# Substitutions in a minibinder directed at a Parcubacteria GGDEF domain-containing protein

The target was a GGDEF domain-containing protein from the Parcubacteria group.

Target sequence: MWHWFFDLFCLGLLFSFMVDQLTFLWVRRVYYLVYRLMIWSKGYVIFIDIDNFKKFNDEYGYETGDKVLRRVGVILLTETRLRAFRWGGEELCILLPWSSKEKAAQLAERMRRRVQEAGIGELKVTVSCGVAKYEEDARRLLQVIKNNGKNQVLLSE

Starting minibinder sequence: DGYTEEEVEALFEEAARRLEEDADEIEADDDLSDEEKQRAYQAAMGRIFLIYFTALARLAEREARQ

Backbone model:
Amino acid sequence: MWHWFFDLFCLGLLFSFMVDQLTFLWVRRVYYLVYRLMIWSKGYVIFIDIDNFKKFNDEYGYETGDKVLRRVGVILLTETRLRAFRWGGEELCILLPWSSKEKAAQLAERMRRRVQEAGIGELKVTVSCGVAKYEEDARRLLQVIKNNGKNQVLLSE
Amino acid sequence: DGYTEEEVEALFEEAARRLEEDADEIEADDDLSDEEKQRAYQAAMGRIFLIYFTALARLAEREARQ
């Protein structure tokens, strides 16, 4: 009897270390473990940045930024069946092993639309997504989007 | 005695709908402090992880018997 409770306690503690406590997305360390395995699957990565996140914190306080992250986190987790990661403060990502470019792009566009439609009170919240085979390419696309109006999905060739 | 792939998908879709409703209700509740909202959010998120991984385990059990 007692060893079952101890095992459950240890599993719960390990799980709490693997997920971000604000968003319940997987942590960056878990992302890199899975990403290394994914390079053999010919899959895609989606890197996501929350548009104007610093502005939300600066104008409305950290509580508002936390609400934004929670809302985006729920959308990402439900759209990806729990395959979303918090890579940085406002940087999120999705790993799609054995996926096509077309399927990854469709998912990214669906998530972008859902975030835009959800909002938080009167706040317009949008995300920008870079879709590529490799992390560096996906993140580079986010820089292009930053200079071209935000709130869009770009795909690597 | 285990789940099919279709049953797992249906369970996740229902759990996801409920999670989204719970998250909206939590954020809208002005009687909760930010700490209380975070704990409620974590509980709601924990439930969808539990539901989904349990369903996947039952699917794997069913496929192993076939």

All structures and outcomes described here were computed, and none was measured.

## Step 1: p.Ala16Lys

Under p.Ala16Lys, predicted affinity for the target fell sharply. Ala16, in the binder's first helix, had packed against target Thr78, and the variant could not be placed reliably on the target. A long, charged side chain probably suited this close contact poorly. The starting design remained the reference, the best design so far.

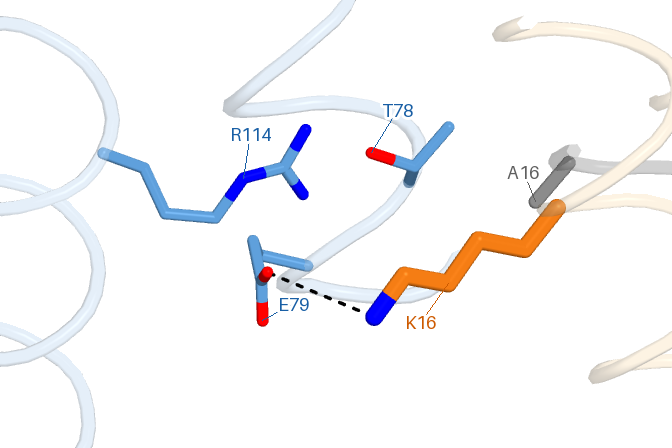
The p.Ala16Lys site with target Thr78, Glu79 and Arg114, showing the old side chain in gray, the new one in orange and target residues in blue. Each close-up shows one of several predicted models, with close polar atoms joined by dashes; the text follows the consensus of the predictions, so the two can differ.

## Step 2: p.Tyr41Phe

Of the reference and the p.Tyr41Phe variant, the better predicted binder was the variant, which became the reference. In the binder's second helix, Phe41 kept the tyrosine's packing against target Thr23, Arg70 and Val74 but gave up its hydrogen bond to the Thr23 backbone. Binder Phe49 also lost contact with target Leu77. These losses did not explain the gain, although the hydroxyl may have cost more to desolvate than its bond repaid.

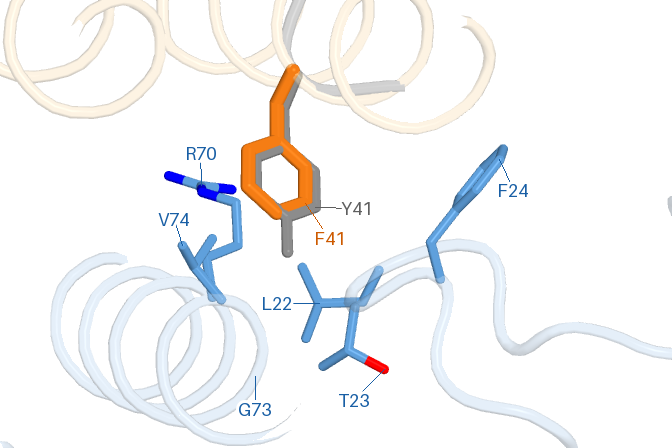
The p.Tyr41Phe site with target Thr23, Arg70 and Val74.

## Step 3: p.Glu27Leu and p.Phe41Lys

Benchmarked against the reference, the variant carrying p.Glu27Leu and p.Phe41Lys ranked far lower for predicted binding. No dependable complex emerged. Both replaced residues had engaged target Arg70, Glu27 through a salt bridge and Phe41 through packing. Removing an acid and adding a lysine beside that arginine was plausibly repulsive, though the two effects could not be separated.

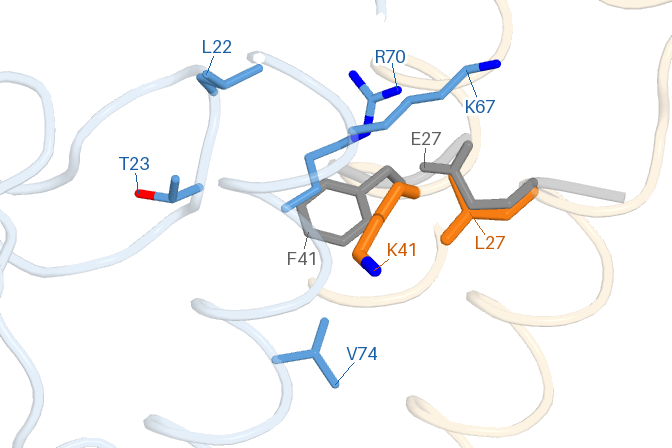
The p.Glu27Leu and p.Phe41Lys variant laid onto the reference pose, with target Thr23, Lys67, Arg70 and Val74.

## Step 4: p.Ala16Lys

Introduced into the Phe41 design, p.Ala16Lys yielded a binder predicted to grip the target far less firmly than the reference. This time a pose was obtained, in which Lys16 still packed against target Thr78 but lay near the like-charged Arg114. Binder Glu20 lost its hydrogen bond to Thr78, and binder Phe12 its contact with target Leu82. Crowding and repulsion were both plausible causes.

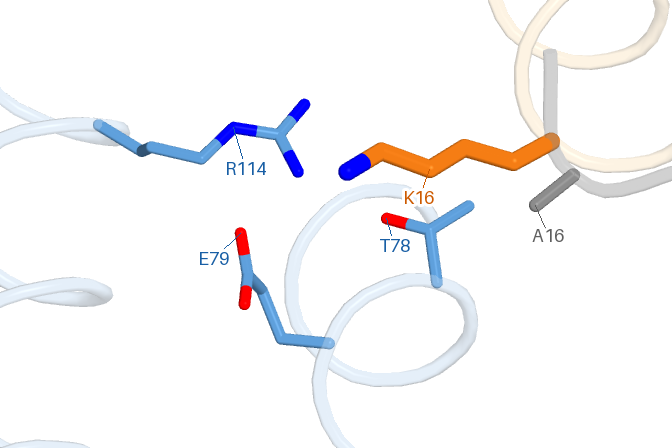
The p.Ala16Lys site with target Thr78, Glu79 and Arg114.

## Step 5: p.Glu9Asp and p.Phe53Met

Under p.Glu9Asp and p.Phe53Met, predicted affinity held about steady, and the reference was kept. The shorter Asp9 preserved the salt bridge to target Arg81, and binder Glu13 formed another. Met53 only grazed target Trp26, against which the phenylalanine had packed. Either both substitutions were mild or their effects offset each other.

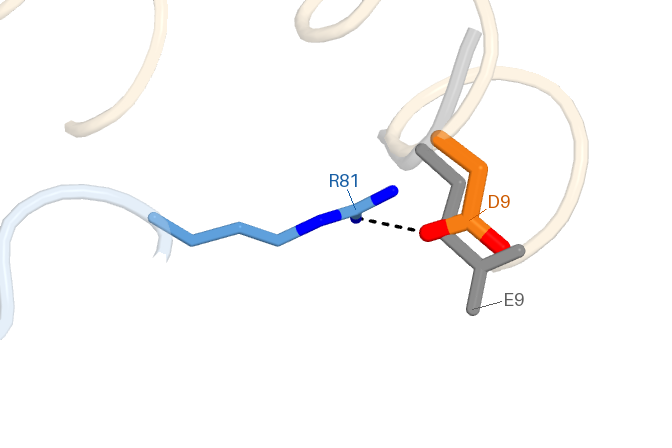
The p.Glu9Asp site with target Arg81.

## Step 6: p.Glu27Asp and p.Phe49Val

Between the reference and the variant with p.Glu27Asp and p.Phe49Val, the better predicted binder was the reference. Binder Phe49 had spanned target Phe15, Phe24, Trp26 and Leu82, whereas valine reached only Phe24 and Leu82. The acid at binder position 27 switched its salt bridge from target Arg70 to Arg71. Poorer filling of the hydrophobic patch was a likely contributor, but was not isolated.

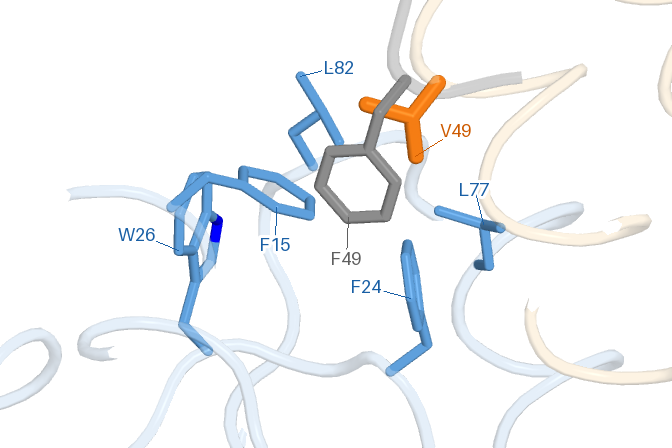
The p.Phe49Val site with target Phe15, Phe24, Trp26, Leu77 and Leu82.

## Step 7: p.Ala16Met and p.Gln42Leu

Set against the reference, the variant with p.Ala16Met and p.Gln42Leu ranked far lower for predicted binding. Its placement on the target was uncertain. Methionine added bulk where the alanine had met target Thr78, while leucine could not reproduce the hydrogen bond from binder Gln42 to the backbone of target Gln21. The result was consistent with limited room at binder position 16, though either substitution could have been responsible.

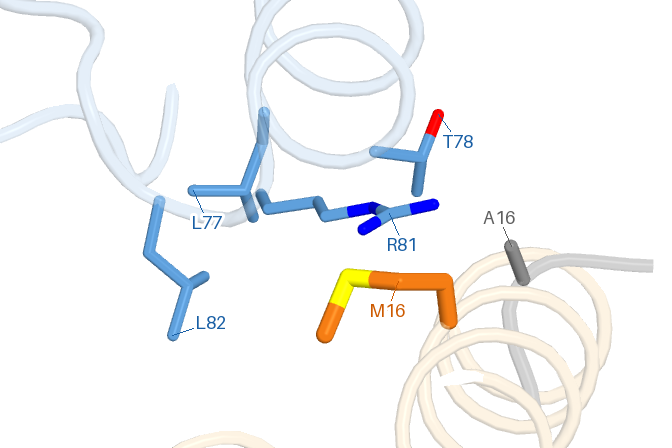
The p.Ala16Met site with target Leu77, Thr78, Arg81 and Leu82.

## Step 8: p.Asp1Gln and p.Phe12Trp

Together, p.Asp1Gln and p.Phe12Trp yielded a binder predicted to grip about as firmly as the reference, which was retained. The binder's first residue made no lasting contact in either form. Trp12 kept the phenylalanine's packing against target Thr78, Arg81 and Leu82, reached Leu77, and hydrogen-bonded to the Thr78 backbone. The larger ring was thus accommodated without evident benefit.

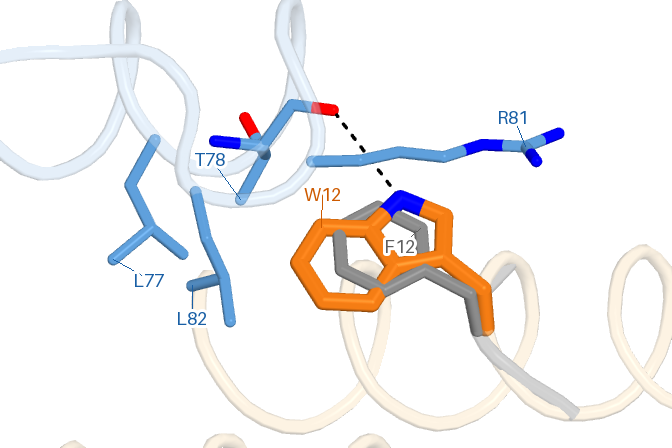
The p.Phe12Trp site with target Leu77, Thr78, Arg81 and Leu82.

## Step 9: p.Phe12Tyr

Under p.Phe12Tyr, predicted affinity dropped steeply. Tyr12 hydrogen-bonded to the backbone of target Leu77 and Arg81 but no longer packed against Thr78 or Leu82, and binder Phe41 lost contact with target Val74. Since tryptophan had been tolerated, size alone was an unlikely cause. Satisfying the hydroxyl may instead have drawn the ring out of its hydrophobic seat.

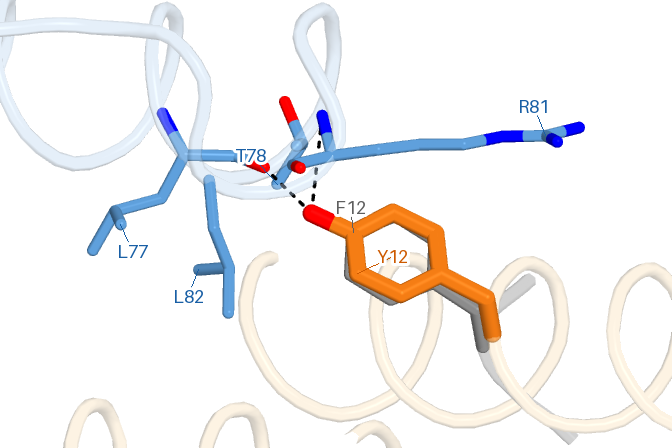
The p.Phe12Tyr site with target Leu77, Thr78, Arg81 and Leu82.

## Step 10: p.Glu20Tyr and p.Phe49Tyr

Of the reference and the variant with p.Glu20Tyr and p.Phe49Tyr, the better predicted binder was the variant, and both substitutions were carried forward. Tyr20 exchanged the glutamate's salt bridge with target Arg114 for a hydrogen bond, still bonded to Thr78, and added packing against Val74, Ile75 and Thr78. Tyr49 kept the phenylalanine's contacts, reached target Leu77, and hydrogen-bonded to the Phe24 backbone. Each tyrosine combined packing with a satisfied hydroxyl, so either or both may have supplied the gain.

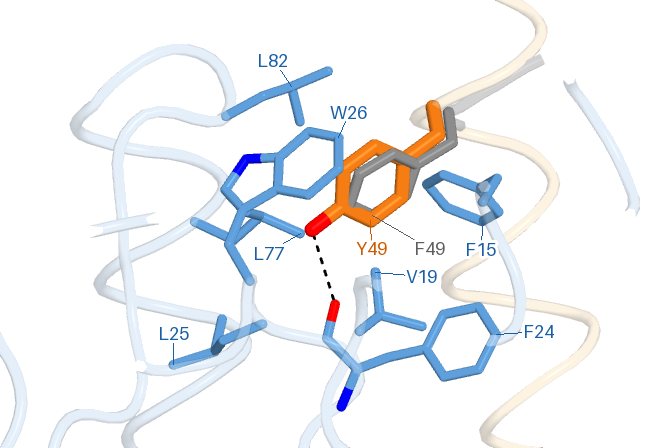
The p.Phe49Tyr site with target Phe15, Phe24, Trp26, Leu77 and Leu82.

## Step 11: p.Phe12Asn and p.Gln38Asn

Benchmarked against the new reference, the variant with p.Phe12Asn and p.Gln38Asn ranked far lower for predicted binding. No convincing arrangement was found. Asn12 offered a small polar group where a ring had covered target Thr78, Arg81 and Leu82. Asn38 may have been too short to maintain the glutamine's hydrogen bonds to target Arg70 and the backbone of Gln21 and Leu22.

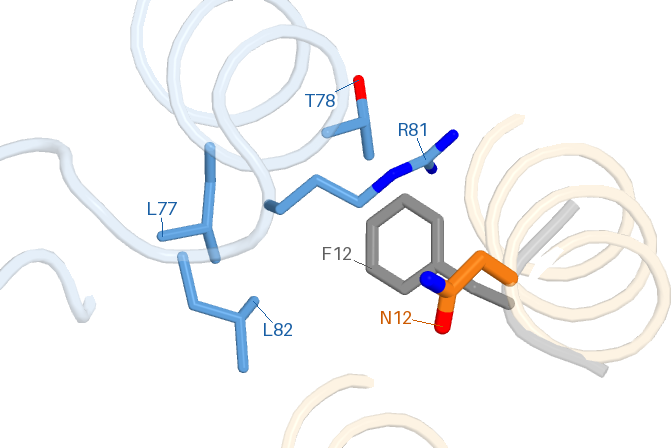
The p.Phe12Asn substitution laid onto the reference pose, with target Leu77, Thr78, Arg81 and Leu82.

## Step 12: p.Glu9Asp

On its own, p.Glu9Asp yielded a binder expected to hold the target about as firmly as the reference, and it was not adopted. Both acids formed a salt bridge with target Arg81. As in step 5, the flexible arginine apparently accommodated either chain length.

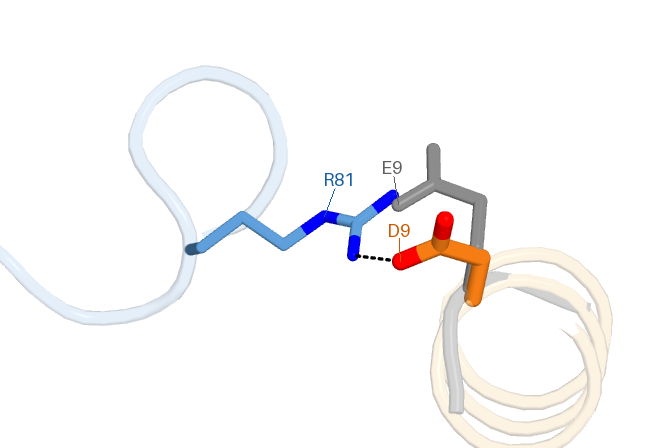
The p.Glu9Asp site with target Arg81.

## Step 13: p.Glu13Lys and p.Tyr49Gly

Under p.Glu13Lys and p.Tyr49Gly, predicted affinity fell markedly. The variant had no trustworthy bound pose. Binder Glu13 had only brushed target Arg81, but lysine brought a like charge to that neighbourhood. Glycine removed the ring covering the patch around target Phe24 and Trp26, and may also have loosened the second helix. This seemed the larger disturbance, though it was not tested alone.

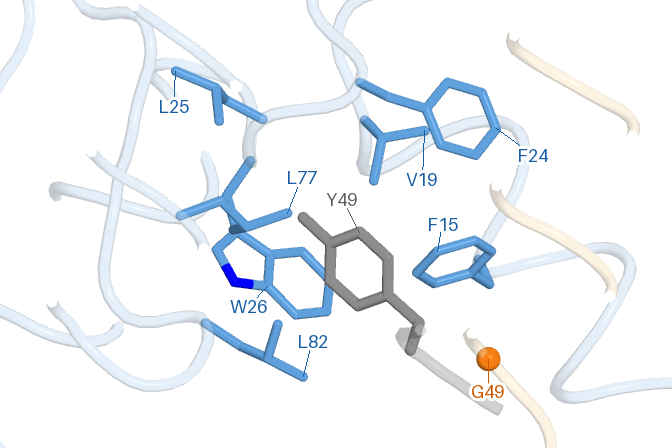
The p.Tyr49Gly substitution laid onto the reference pose, with target Phe15, Phe24, Trp26, Leu77 and Leu82.

## Step 14: p.Tyr52Ala

Between the reference and the p.Tyr52Ala variant, the better predicted binder was the reference, by a wide margin. Tyr52, in the binder's second helix, had packed against target Arg81 and Leu82, and without it the complex could not be modelled with confidence. Because this substitution stood alone, it implicated the ring as an important support, probably by covering the leucine and the arginine's aliphatic stem.

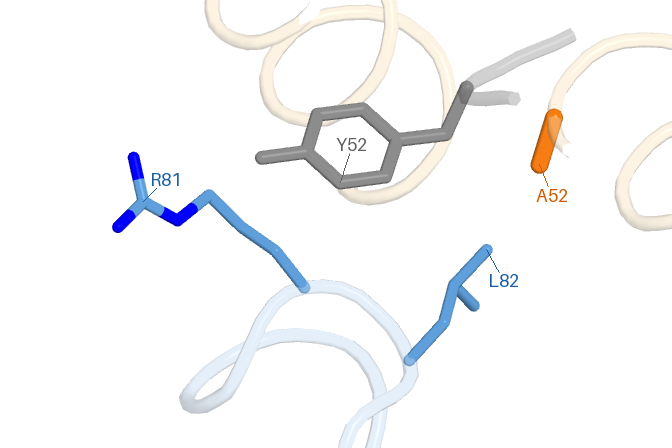
The p.Tyr52Ala site with target Arg81 and Leu82.

## Step 15: p.Leu11Ile and p.Asp34Arg

Compared with the reference, the variant with p.Leu11Ile and p.Asp34Arg ranked higher for predicted binding and replaced it. Binder position 11 had no persistent target contact before or after. Asp34, in the second helix, had lain against the like-charged target Glu63, whereas Arg34 made only glancing contact with it. Relief of repulsion was therefore a likelier explanation than a new salt bridge, although Ile11 may have contributed indirectly.

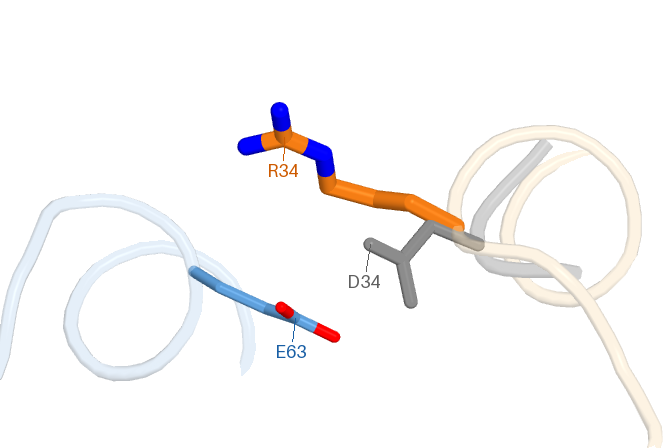
The p.Asp34Arg site with target Glu63.

## Step 16: p.Phe12Leu and p.Met45Pro

The combination of p.Phe12Leu and p.Met45Pro yielded a binder predicted to grip far less firmly than the reference. Its position on the target was unresolved. Binder Met45 had packed against target Phe24, Val74 and Leu77, and proline would be expected both to forfeit that packing and to distort the second helix. Leu12 also offered less surface than phenylalanine, but its own effect remained unknown.

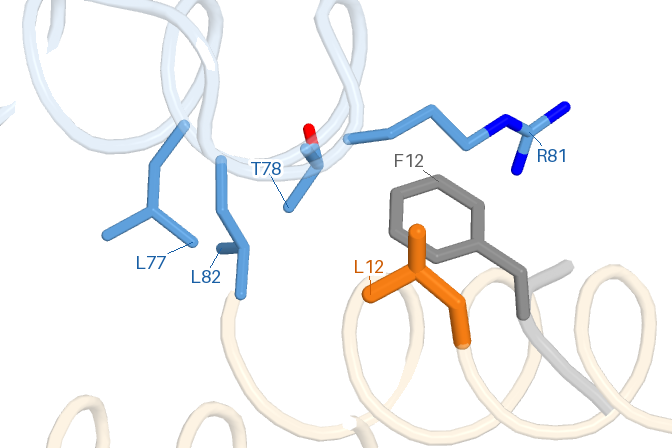
The p.Phe12Leu site with target Leu77, Thr78, Arg81 and Leu82.

## Step 17: p.Met45Gly and p.Tyr52Val

Under p.Met45Gly and p.Tyr52Val, predicted affinity declined severely. Gly45 lost the methionine's contacts with target Val74 and Leu77 and scarcely met Phe24, while Val52 kept target Leu82 but lost Arg81. Binder Gln38 also lost its hydrogen bond to the backbone of target Leu22. Shrinking both side chains presumably left the interface underpacked, in keeping with steps 14 and 16.

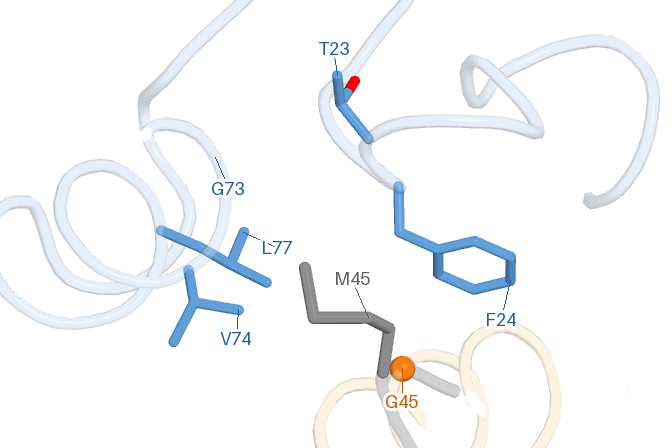
The p.Met45Gly site with target Phe24, Val74 and Leu77.

## Step 18: p.Tyr49Thr

Of the reference and the p.Tyr49Thr variant, the better predicted binder was the reference. Thr49 retained contact with target Phe15 and Leu82 but lost Phe24, Trp26, Leu77 and the backbone hydrogen bond. Binder Ile48 and Tyr52 picked up Leu77, while binder Phe12 and Tyr20 loosened their hold on target Thr78. Together with the valine and glycine variants, this suggested that the patch needed an aromatic ring's reach.

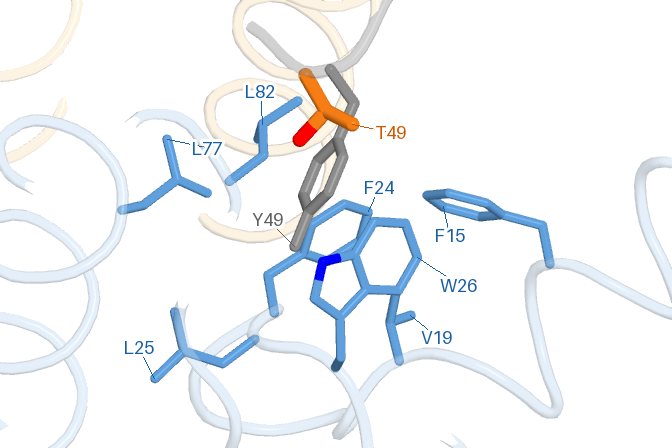
The p.Tyr49Thr site with target Phe15, Phe24, Trp26, Leu77 and Leu82.

## Step 19: p.Ala23Gly and p.Phe41Tyr

Benchmarked against the reference, the variant with p.Ala23Gly and p.Phe41Tyr ranked lower for predicted binding. Glycine removed the alanine's marginal contact with target Val74 and may have weakened the first helix. The restored Tyr41 packed only against target Arg70, losing Thr23 and Val74. This agreed with the preference for phenylalanine in step 2, though the glycine may have shared in the loss.

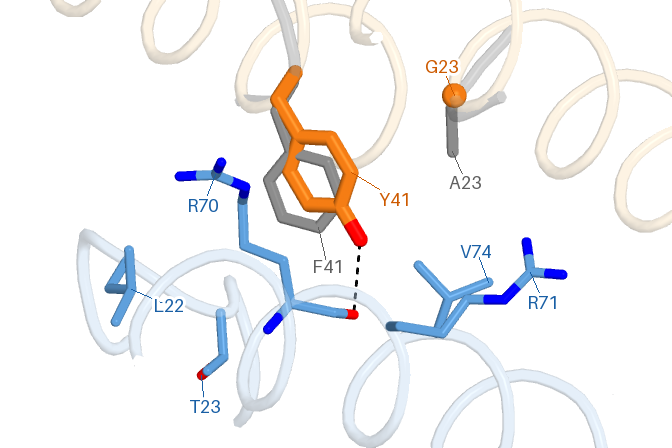
The p.Phe41Tyr and p.Ala23Gly sites with target Thr23, Arg70 and Val74.

## The resulting design

The best design was the reference established in step 15, carrying p.Leu11Ile, p.Glu20Tyr, p.Asp34Arg, p.Tyr41Phe and p.Phe49Tyr. It was predicted to bind far better than the starting design, and its interface was modelled with confidence.

Final minibinder sequence: DGYTEEEVEAIFEEAARRLYEDADEIEADDDLSREEKQRAFQAAMGRIYLIYFTALARLAEREARQ

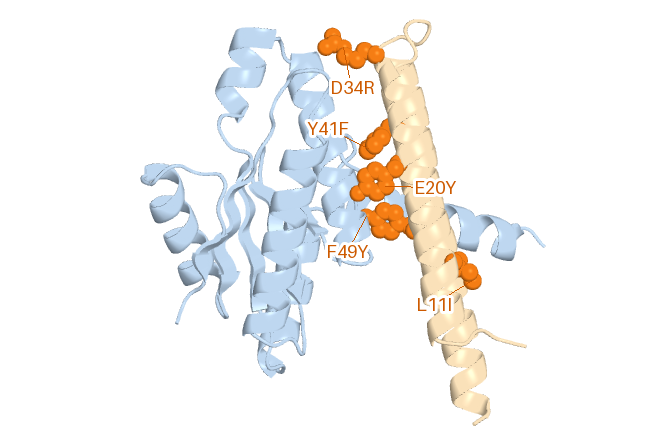
The whole final complex, with the target in pale blue, the binder in pale orange and side chains that differ from the start as orange spheres.

## What the predictions favored

The predictions favored large side chains from the binder's second helix across the target's hydrophobic surface. These were an aromatic ring at position 49 over target Phe15, Phe24, Trp26, Leu77 and Leu82, tyrosine at 52 against Arg81 and Leu82, and phenylalanine at 41 against Thr23, Arg70 and Val74. Methionine at binder position 45 filled the space between these rings, although it was never changed alone.

On the binder's first helix, the favored residues around target Thr78 were phenylalanine or tryptophan at position 12 and a small alanine at 16. Tyrosines at binder positions 20 and 49, which both packed and hydrogen-bonded, were beneficial as a pair.

At the polar margins, the best design kept acids facing target Arg70, Arg71 and Arg81, with either acid serving at binder position 9, and had shed the acid beside target Glu63. Binder Gln38 and Gln42 hydrogen-bonded to the target's Gln21–Leu22 loop, though their individual importance was not established.

The predictions disfavored lysine at binder position 16, small residues at 49 and 52, and tyrosine in place of phenylalanine at 12 and 41. Variants that placed glycine or proline in the binder's helices, or lysine near the target's arginines, also consistently fared worse, although most carried a second substitution.